# Reading the interface between a minibinder and acetoacetyl-CoA reductase

A tyrosine sits within this site on acetoacetyl-CoA reductase from Alphaproteobacteria, hydrogen-bonded to both an aspartate and a histidine of our starting design, a 72-residue minibinder. Around it, the target offers polar loops, charged side chains and a methionine-bearing hydrophobic patch.

Target sequence: MARVALVTGGTRGIGAAIAKKLKEAGYKAVVCDVVEDQLKAFTAETGIPGYKIDVSSHADVAEGVKRIEAEQGPIDILVNNAGITRDSIMVKMTREKNWDPVIAVNLGSVFNTCNLVLPGMNARKWGRIVNISSMNGQRGQIGQANYCASKAGVIGYSRAIALEAARNGVTINVICPGFIKTEMTAAMPPEVLEGAVKQIPLGRIGMPDDIANGVVFLASESAAWITGHTLSINGGQFME

Starting binder: SQYAEFFASLSREDQNLILAGPMQDFAFHYDLPPEELESGSAPPSILEDYRNHLEFLQELKRERREAKRAAQ

Structure prediction before any mutation:
């Protein structure tokens, strides 16, 4: 039976590309998101089942995981991609508008999904978790103290749970995407993009599939000896 | 779009700064065309986050201008 792969924030952008690539690779891909119309459109386009889950709610994730596993089978591959931004210069940030929402979604959701999915992976002695961080969680970015904290926190969190899960044949890795093409970059004048491209040694902005290919590899049997790793996929723009 | 016009009004240095982080990360999570955000047809929660994004970009522009004056 095909392994079930759950992608959070999976209806658009990088998340959608990941879900489609996992399906193309022969996995039983499922997605979750918070916007019902986006879920329905994605399922109609791709045939990939969608579930409305607020990943920042531990209770909502518990109910959603139970439903996914009853309808689709045990979750063997988990891709944590859901995220938000609430940028501000740090001294002007507020807990309510900026800090708490970003921590709850970008970091708290990774705890919620892993906390509820990992026990089953451990019991079955097989699992793959791929957590999507960001190049800016590695290097920092003005206005993004909250976002960078959450994305760097995903790296540290992933290392700890990778050590705990290893004895059960479960691997846990992080991908840090660089500058990826979006609807917003497609709308920008070419000369605006030229400056950003010059900072990328491979000479182009990345595509969502550049990230999705990395996810599929880390989810595969061939990646069984890779765990606790942070994989930068950014065209050479940032190295650590 | 109004977003694109705002970007065109920035110095090349500020364009690169914003593209490398704030715009890149907003776009990763909300991957919608600027026209849809500007028309108000996007979901209300996404529109709220877009307003936060615009407020931050204006703040960053002001702070960069002040820093340049202080350095002269």
């Amino acid at each position: 039976m095909a392994r079930v792969a759950l992608v959070t924030g999976g209806t658009r952008g990088i998340g959608a590309a990941i879900a489609k690539k996992l399906k193309e690779a022969g996995y039983k891909a499922v997605v979750c998101d918070v916007v019902e119309d986006q879920l329905k459109a994605f399922t109609a386009e791709t045939g990939i089942p969608g579930y409305k889950i607020d990943v920042s709610s531990h209770a909502d994730v518990a109910e959603g995981v139970k439903r996914i596993e009853a309808e689709q089978g045990p979750i063997d591959i988990l891709v944590n991609n859901a995220g938000i931004t609430r940028d501000s210069i740090m001294v002007k940030m507020t807990r309510e508008k900026n800090w708490d929402p970003v921590i709850a979604v970008n970091l708290g959701s990774v705890f919620n999904t892993c906390n509820l999915v990992l026990p089953g992976m451990n019991a079955r002695k097989w699992g793959r978790i791929v957590n999507i961080s960001s190049m800016n969680g590695q290097r920092g970015q003005i206005g993004q103290a909250n976002y960078c904290a959450s994305k760097a926190g995903v790296i540290g969190y992933s290392r700890a749970i990778a050590l705990e899960a290893a004895r059960n044949g479960v691997t846990i890795n992080v991908i840090c995407p660089g500058f990826i093409k979006t609807e917003m970059t497609a709308a920008m004048p070419p000369e605006v993009l030229e400056g950003a491209v010059k900072q990328i040694p491979l000479g182009r902005i990345g595509m969502p599939d550049d990230i999705a290919n990395g996810v599929v590899f880390l989810a595969s049997e061939s990646a069984a000896w890779i765990t606790g790793h942070t994989l930068s996929i950014n065209g050479g723009q940032f190295m650590e | 779009s109004q977003y694109a016009e705002f970007f065109a009004s920035l110095s090349r240095e500020d364009q690169n700064l914003i593209l490398a982080g704030p715009m890149q990360d907003f776009a990763f999570h909300y991957d919608l065309p600027p026209e849809e955000l500007e028309s108000g047809s996007a979901p209300p929660s996404i529109l709220e986050d877009y307003r936060n994004h615009l407020e931050f970009l204006q703040e960053l522009k002001r702070e960069r201008r002040e820093a340049k004056r202080a350095a002269q």

That tyrosine is the target's Y147, and its partners are the binder's D25 and H29. Nothing here comes from an assay: a model predicts every structure and every effect on binding. Each variant is built on, and compared with, the best design so far, which we call the incumbent.

## The first helix and the middle loop

Binder A4, in the first helix, only grazes target A187, M188 and P189. Should we worry that A4→R wrecks binding?

Result: No, predicted binding is about the same, and the incumbent stays. The arginine rests against target A187 and hydrogen-bonds to its backbone, while binder E63 loses its salt bridge to target K92. A new hydrogen bond need not bring a net gain.

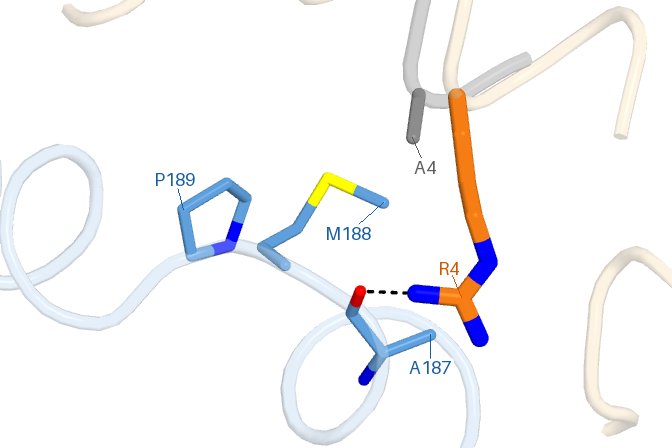
A4→R beside target A187, M188 and P189, with the old side chain gray, the new one orange and target residues blue. Each close-up shows one of several predicted models, with close polar atoms joined by dashes; some don't hold up in repeat predictions, and the text doesn't count them.

Binder L32, in the middle loop, lies against target R12. Is binding better after L32→I, or not?

Result: Better, the model says, and I32 is carried forward. It still lies against R12, so the contacts do not explain the gain. Branching closer to the backbone may steady the loop.

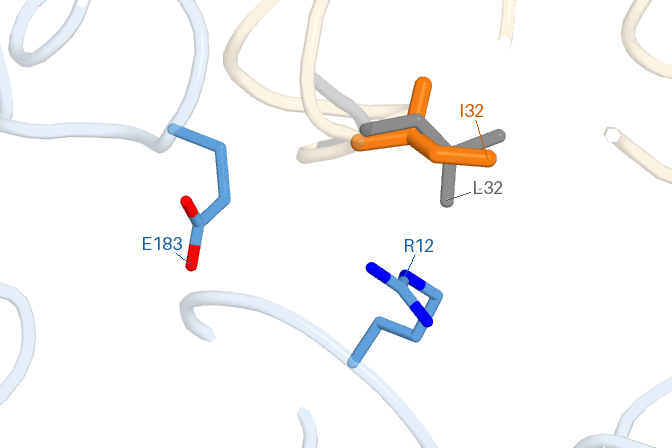
L32→I beside target R12 and E183.

## The second helix and its surroundings

Binder N16, in the second helix, touches target G195. In the fourth helix, N52 touches target R86, and R64 has no lasting partner. Do N16→L, N52→D and R64→W leave affinity intact?

Result: No, predicted affinity drops. L16 keeps the G195 contact and W64 remains unengaged, but D52 leaves R86 and merely brushes target K97. That loss may matter, though we cannot separate the three substitutions.

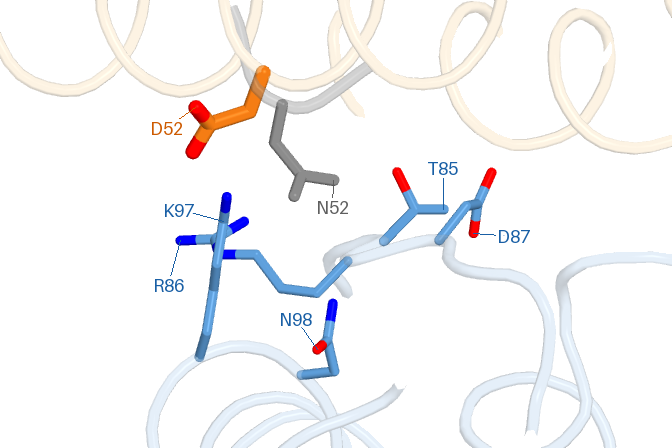
N52→D among target T85, R86, D87 and K97.

Binder H29, in the second helix, nestles against target G83, I84 and Y147, hydrogen-bonding to Y147 and the G83 backbone. Should H29→D worry us?

Result: Yes, binding is predicted to worsen greatly, and the model cannot place the binder reliably. Aspartate probably fails to replace the ring's packing, and when charged it has no side-chain hydrogen to donate to a backbone carbonyl.

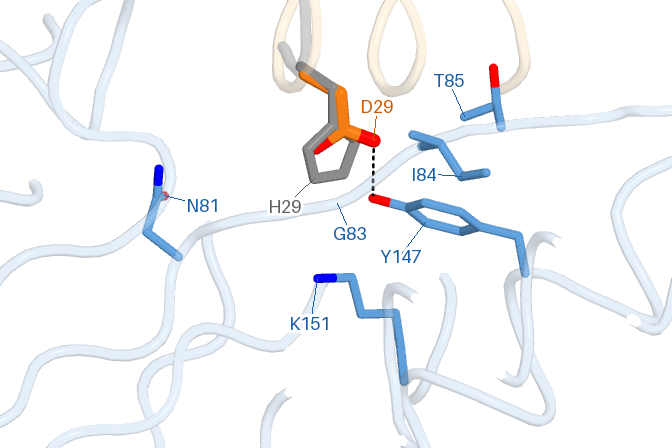
H29→D among target G83, I84, Y147 and K151.

On the same helix, binder M23 meets target M184, T185 and M188, and A27 meets target T182 and M184. Binder I46, in the fourth helix, skims target Q38. Is binding better after M23→I, A27→G and I46→L?

Result: No, it is predicted to be far worse, with no trustworthy bound arrangement. Isoleucine lacks methionine's reach and glycine can loosen a helix, so either could contribute.

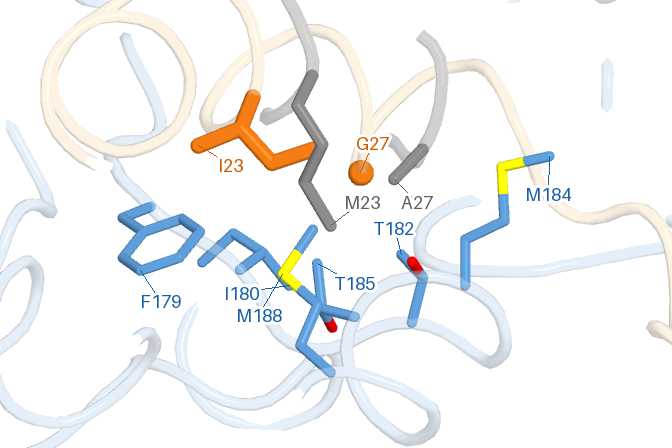
M23→I and A27→G near target T182, M184, T185 and M188.

Return to binder N16, against target G195, and add loop residue G40 and fourth-helix K61, neither steadily touching the target. Does affinity survive N16→L, G40→D and K61→L?

Result: Yes, computed affinity is about the same, so the incumbent stays. L16 now reaches target V192 as well. Its tolerance here suggests that the earlier loss owes more to N52→D or R64→W.

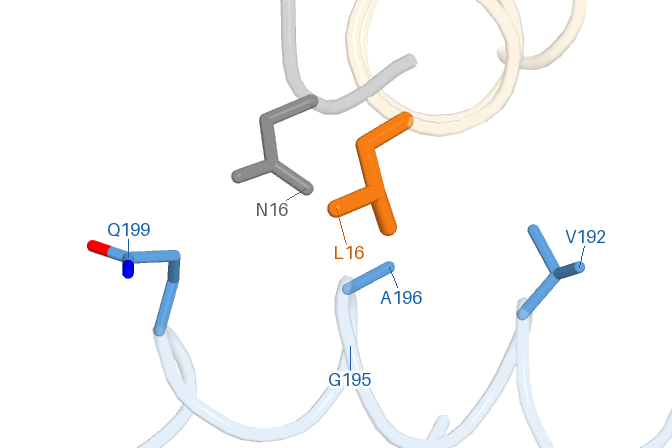
N16→L beside target V192, G195, A196 and Q199.

Binder G21, in the second helix, lies just within reach of target N136, Q141 and Q144. Need we fear for binding with G21→A?

Result: Yes, predicted binding falls sharply, and the binder's position becomes uncertain. The likely reading is that even a methyl group crowds this close approach.

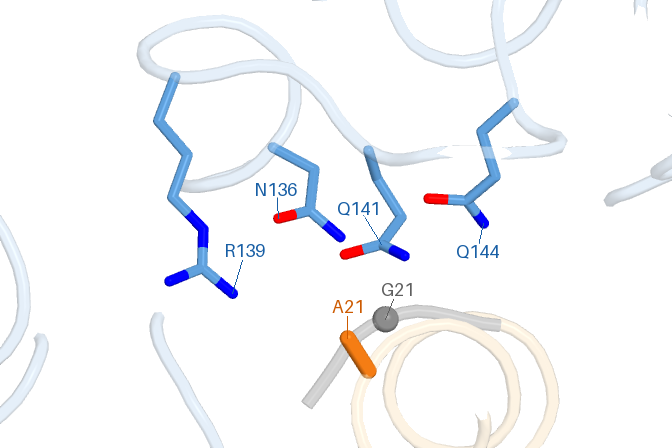
G21→A near target N136, R139, Q141 and Q144.

## Along the target's methionine patch

Binder A27 touches target T182 and M184, I32 touches target R12, and P34, in the third helix, touches target M184 and A187. Do A27→Q, I32→T and P34→I improve binding, or not?

Result: They do not; modelled binding is worse. Q27 keeps both partners, but T32 only grazes target R12 and E183, and I34 retains just M184. Binder Q24 also loses its hydrogen bond to the target's G178 backbone. Several small losses may add up.

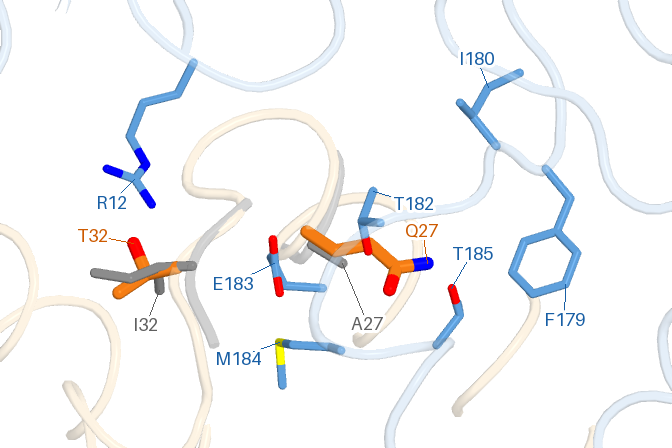
A27→Q and I32→T near target R12, T182, E183 and M184.

Binder F7, in the first helix, covers target M188 and V192. Second-helix F26 leans on target M184, and fourth-helix L60 brushes target I89 and I142. Is affinity intact after F7→Y, F26→L and L60→I?

Result: No, expected affinity drops steeply, and no dependable complex emerges. Adding a hydroxyl and removing a ring could each spoil hydrophobic packing, but neither is tested alone.

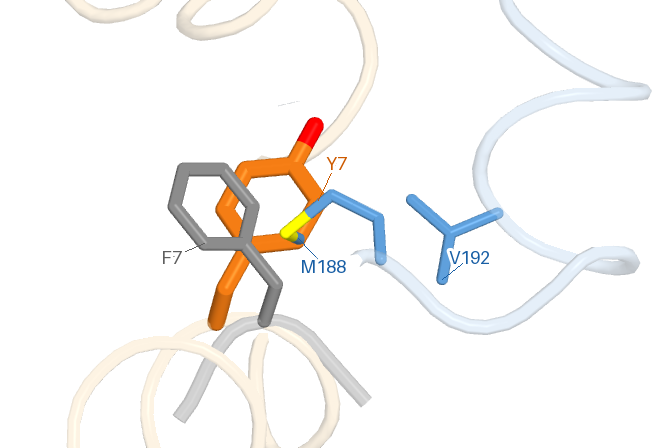
F7→Y beside target M188 and V192.

In the binder's second helix, L19 contacts target V192, L193 and A196, and P22 contacts target Q141. Binder N52 still meets target R86. Should we be concerned about L19→M, P22→N and N52→D?

Result: Yes, binding is predicted to be much weaker. The placement is too uncertain to read contacts from. N52→D now appears in two losing variants, which raises suspicion without isolating it.

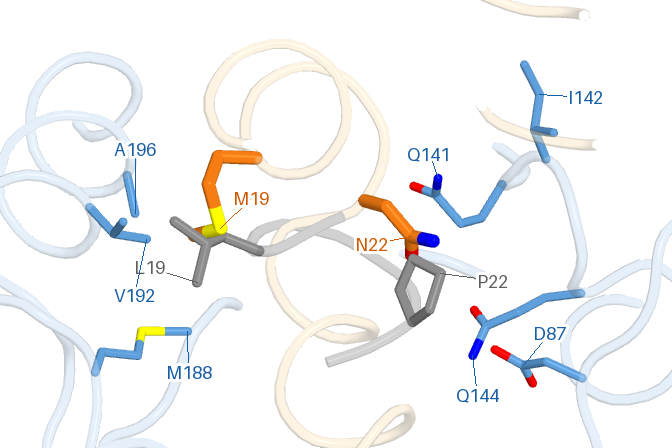
L19→M and P22→N near target Q141, Q144, V192 and A196.

Now take binder A27 alone, tucked against target T182 and M184. Is binding better with A27→I?

Result: No, the prediction is far worse, with no convincing fit. The variant containing glutamine here still docks, so size alone seems an incomplete explanation. Isoleucine's branch near the backbone may clash where a flexible chain can bend away.

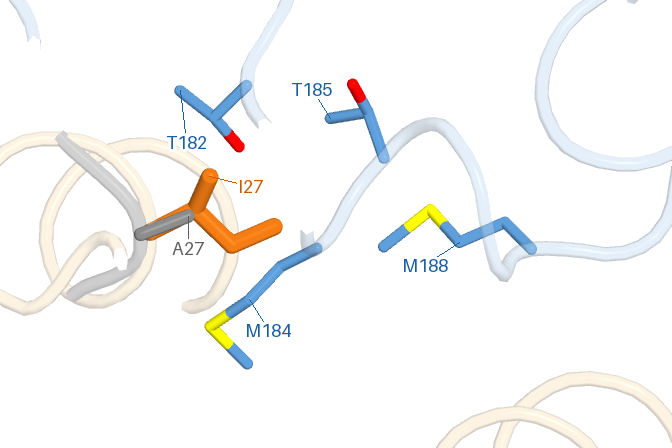
A27→I beside target T182, M184, T185 and M188.

## The target loops around Q141 and R86

Binder Q15, in the second helix, skims target V192, while P22 touches target Q141 and N52 touches target R86. Do Q15→L, P22→L and N52→E leave affinity as it is?

Result: No, predicted affinity actually rises greatly, and all three enter the incumbent. L22 spreads across target D87, Q141, G143 and Q144, whereas L15 has no steady partner and E52 just brushes target K97.

The binder also shifts. Its Y3 leaves target M184 and M188 for I89 and V91, its F7 leaves M188, and its F6 gains target I142. Leucine filling space between the loops is a plausible cause, though this variant cannot assign the credit.

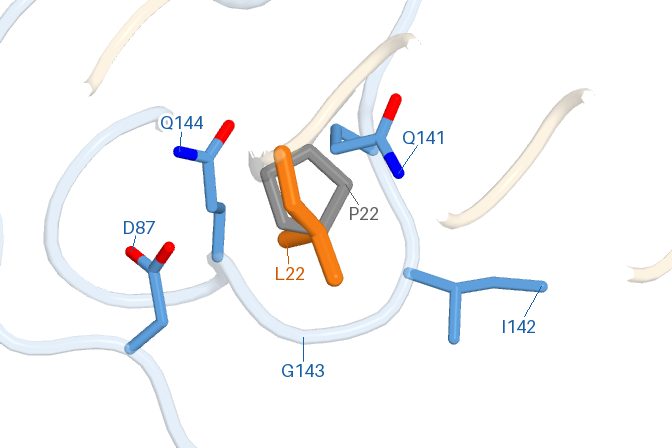
P22→L among target D87, Q141, G143 and Q144.

Binder D49, in the fourth helix, forms a salt bridge with target R86. Should we worry about D49→E?

Result: No, it seems to leave predicted binding alone, and D49 stays. Glutamate keeps the bridge and adds packing against R86, suggesting that either acid's length suits this flexible partner.

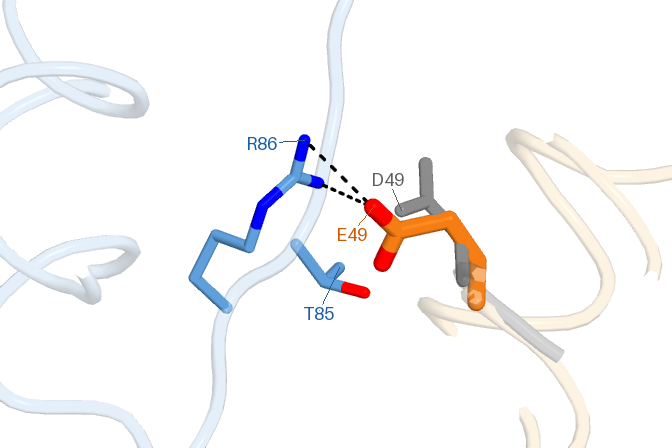
D49→E beside target T85 and R86.

## Around Y147 and the flanking loops

In the second helix, binder A20 lightly touches target M188, V192 and A196, and D25 hydrogen-bonds to target S134, N136, Q144 and Y147. Binder D31, in the middle loop, bonds to the backbone of target G13 and E183. Is binding better after A20→G, D25→L and D31→Y, or not?

Result: Not better; it is computed to be far worse, and the model settles on no reliable arrangement. Leucine cannot make D25's side-chain hydrogen bonds, a likely cost, although the other substitutions may share the blame.

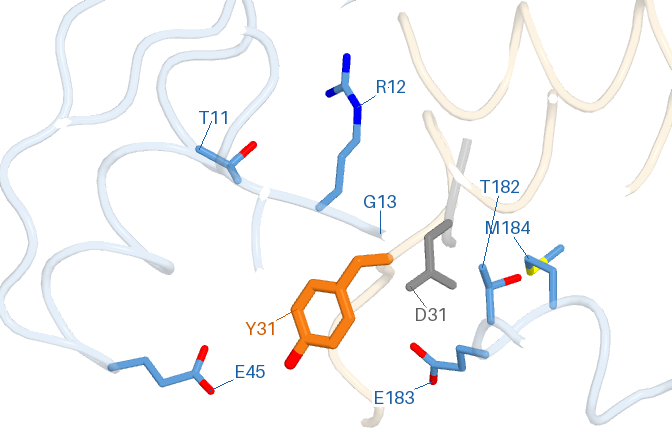
D31→Y near target R12, G13, T182 and E183.

Binder F6, in the first helix, now rests on target I142. Does F6→A preserve affinity?

Result: No, predicted affinity drops. Alanine makes no lasting target contact, so the ring's cover over this hydrophobic side chain appears useful.

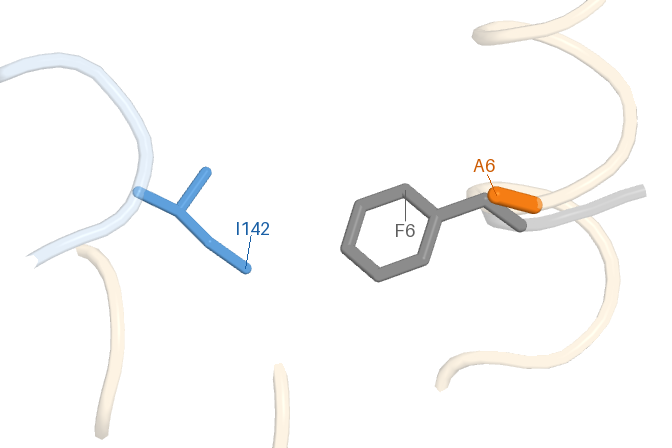
F6→A beside target I142.

Binder L22 fits against target D87, Q141, G143 and Q144. Is L22→M cause for concern?

Result: Yes, binding is predicted to worsen greatly. Methionine keeps only Q141. Elsewhere, despite some new contacts, binder F26 loses target M184 and binder D31 loses its bond to target G13. Both side chains are hydrophobic, so leucine's forked shape probably matters.

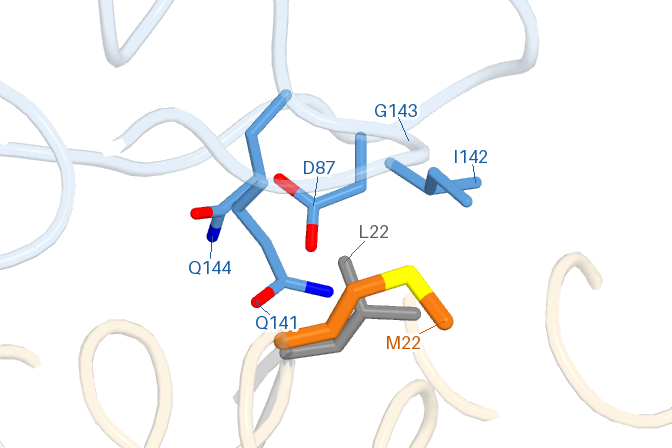
L22→M among target D87, Q141, G143 and Q144.

Binder D31 sits against target G13, T182 and E183, hydrogen-bonding to the backbone at G13 and E183. Does D31→K make binding better?

Result: No, modelled binding is worse. Lysine lies along target R12 and E183 without those bonds, and binder D25 loses its bond to target S134. This spot probably presents backbone NH groups, whose hydrogen bonds a carboxylate can accept and a lysine side chain cannot.

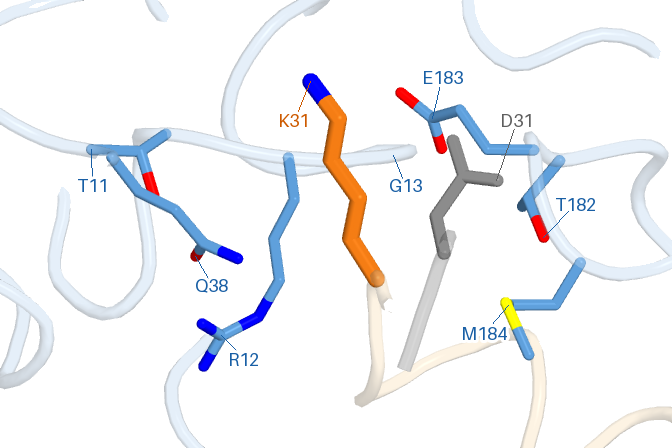
D31→K near target R12, G13, T182 and E183.

## The whole interface

The best design carries Q15→L, P22→L, L32→I and N52→E. It is predicted to bind far better than the start, with a confidently modelled interface.

Final binder: SQYAEFFASLSREDLNLILAGLMQDFAFHYDIPPEELESGSAPPSILEDYREHLEFLQELKRERREAKRAAQ

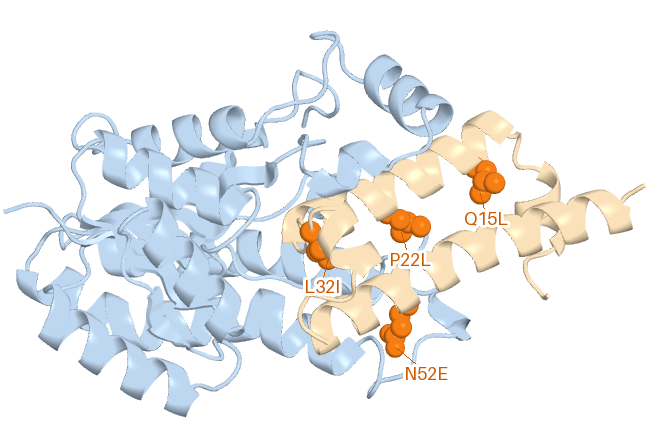
The final complex, with the target pale blue, the binder pale orange and side chains that differ from the start as orange spheres.

So what does this target want? The predictions favor a polar center, with binder D25 and H29 both bonding to target Y147, and an aspartate at binder position 31 meeting the target's backbone. They favor leucine at binder position 22, between the target loops, and phenylalanine at 6, over target I142. Isoleucine is preferred to leucine at binder position 32, for reasons that remain unclear, while either acid at 49 serves target R86.

Where the binder's second helix comes close to the target, they favor small residues: glycine at 21 and alanine at 27. The single substitutions warn against adding a methyl at 21, putting isoleucine at 27, trading leucine for methionine at 22, removing the rings at 6 or 29, and reversing the charge at 31.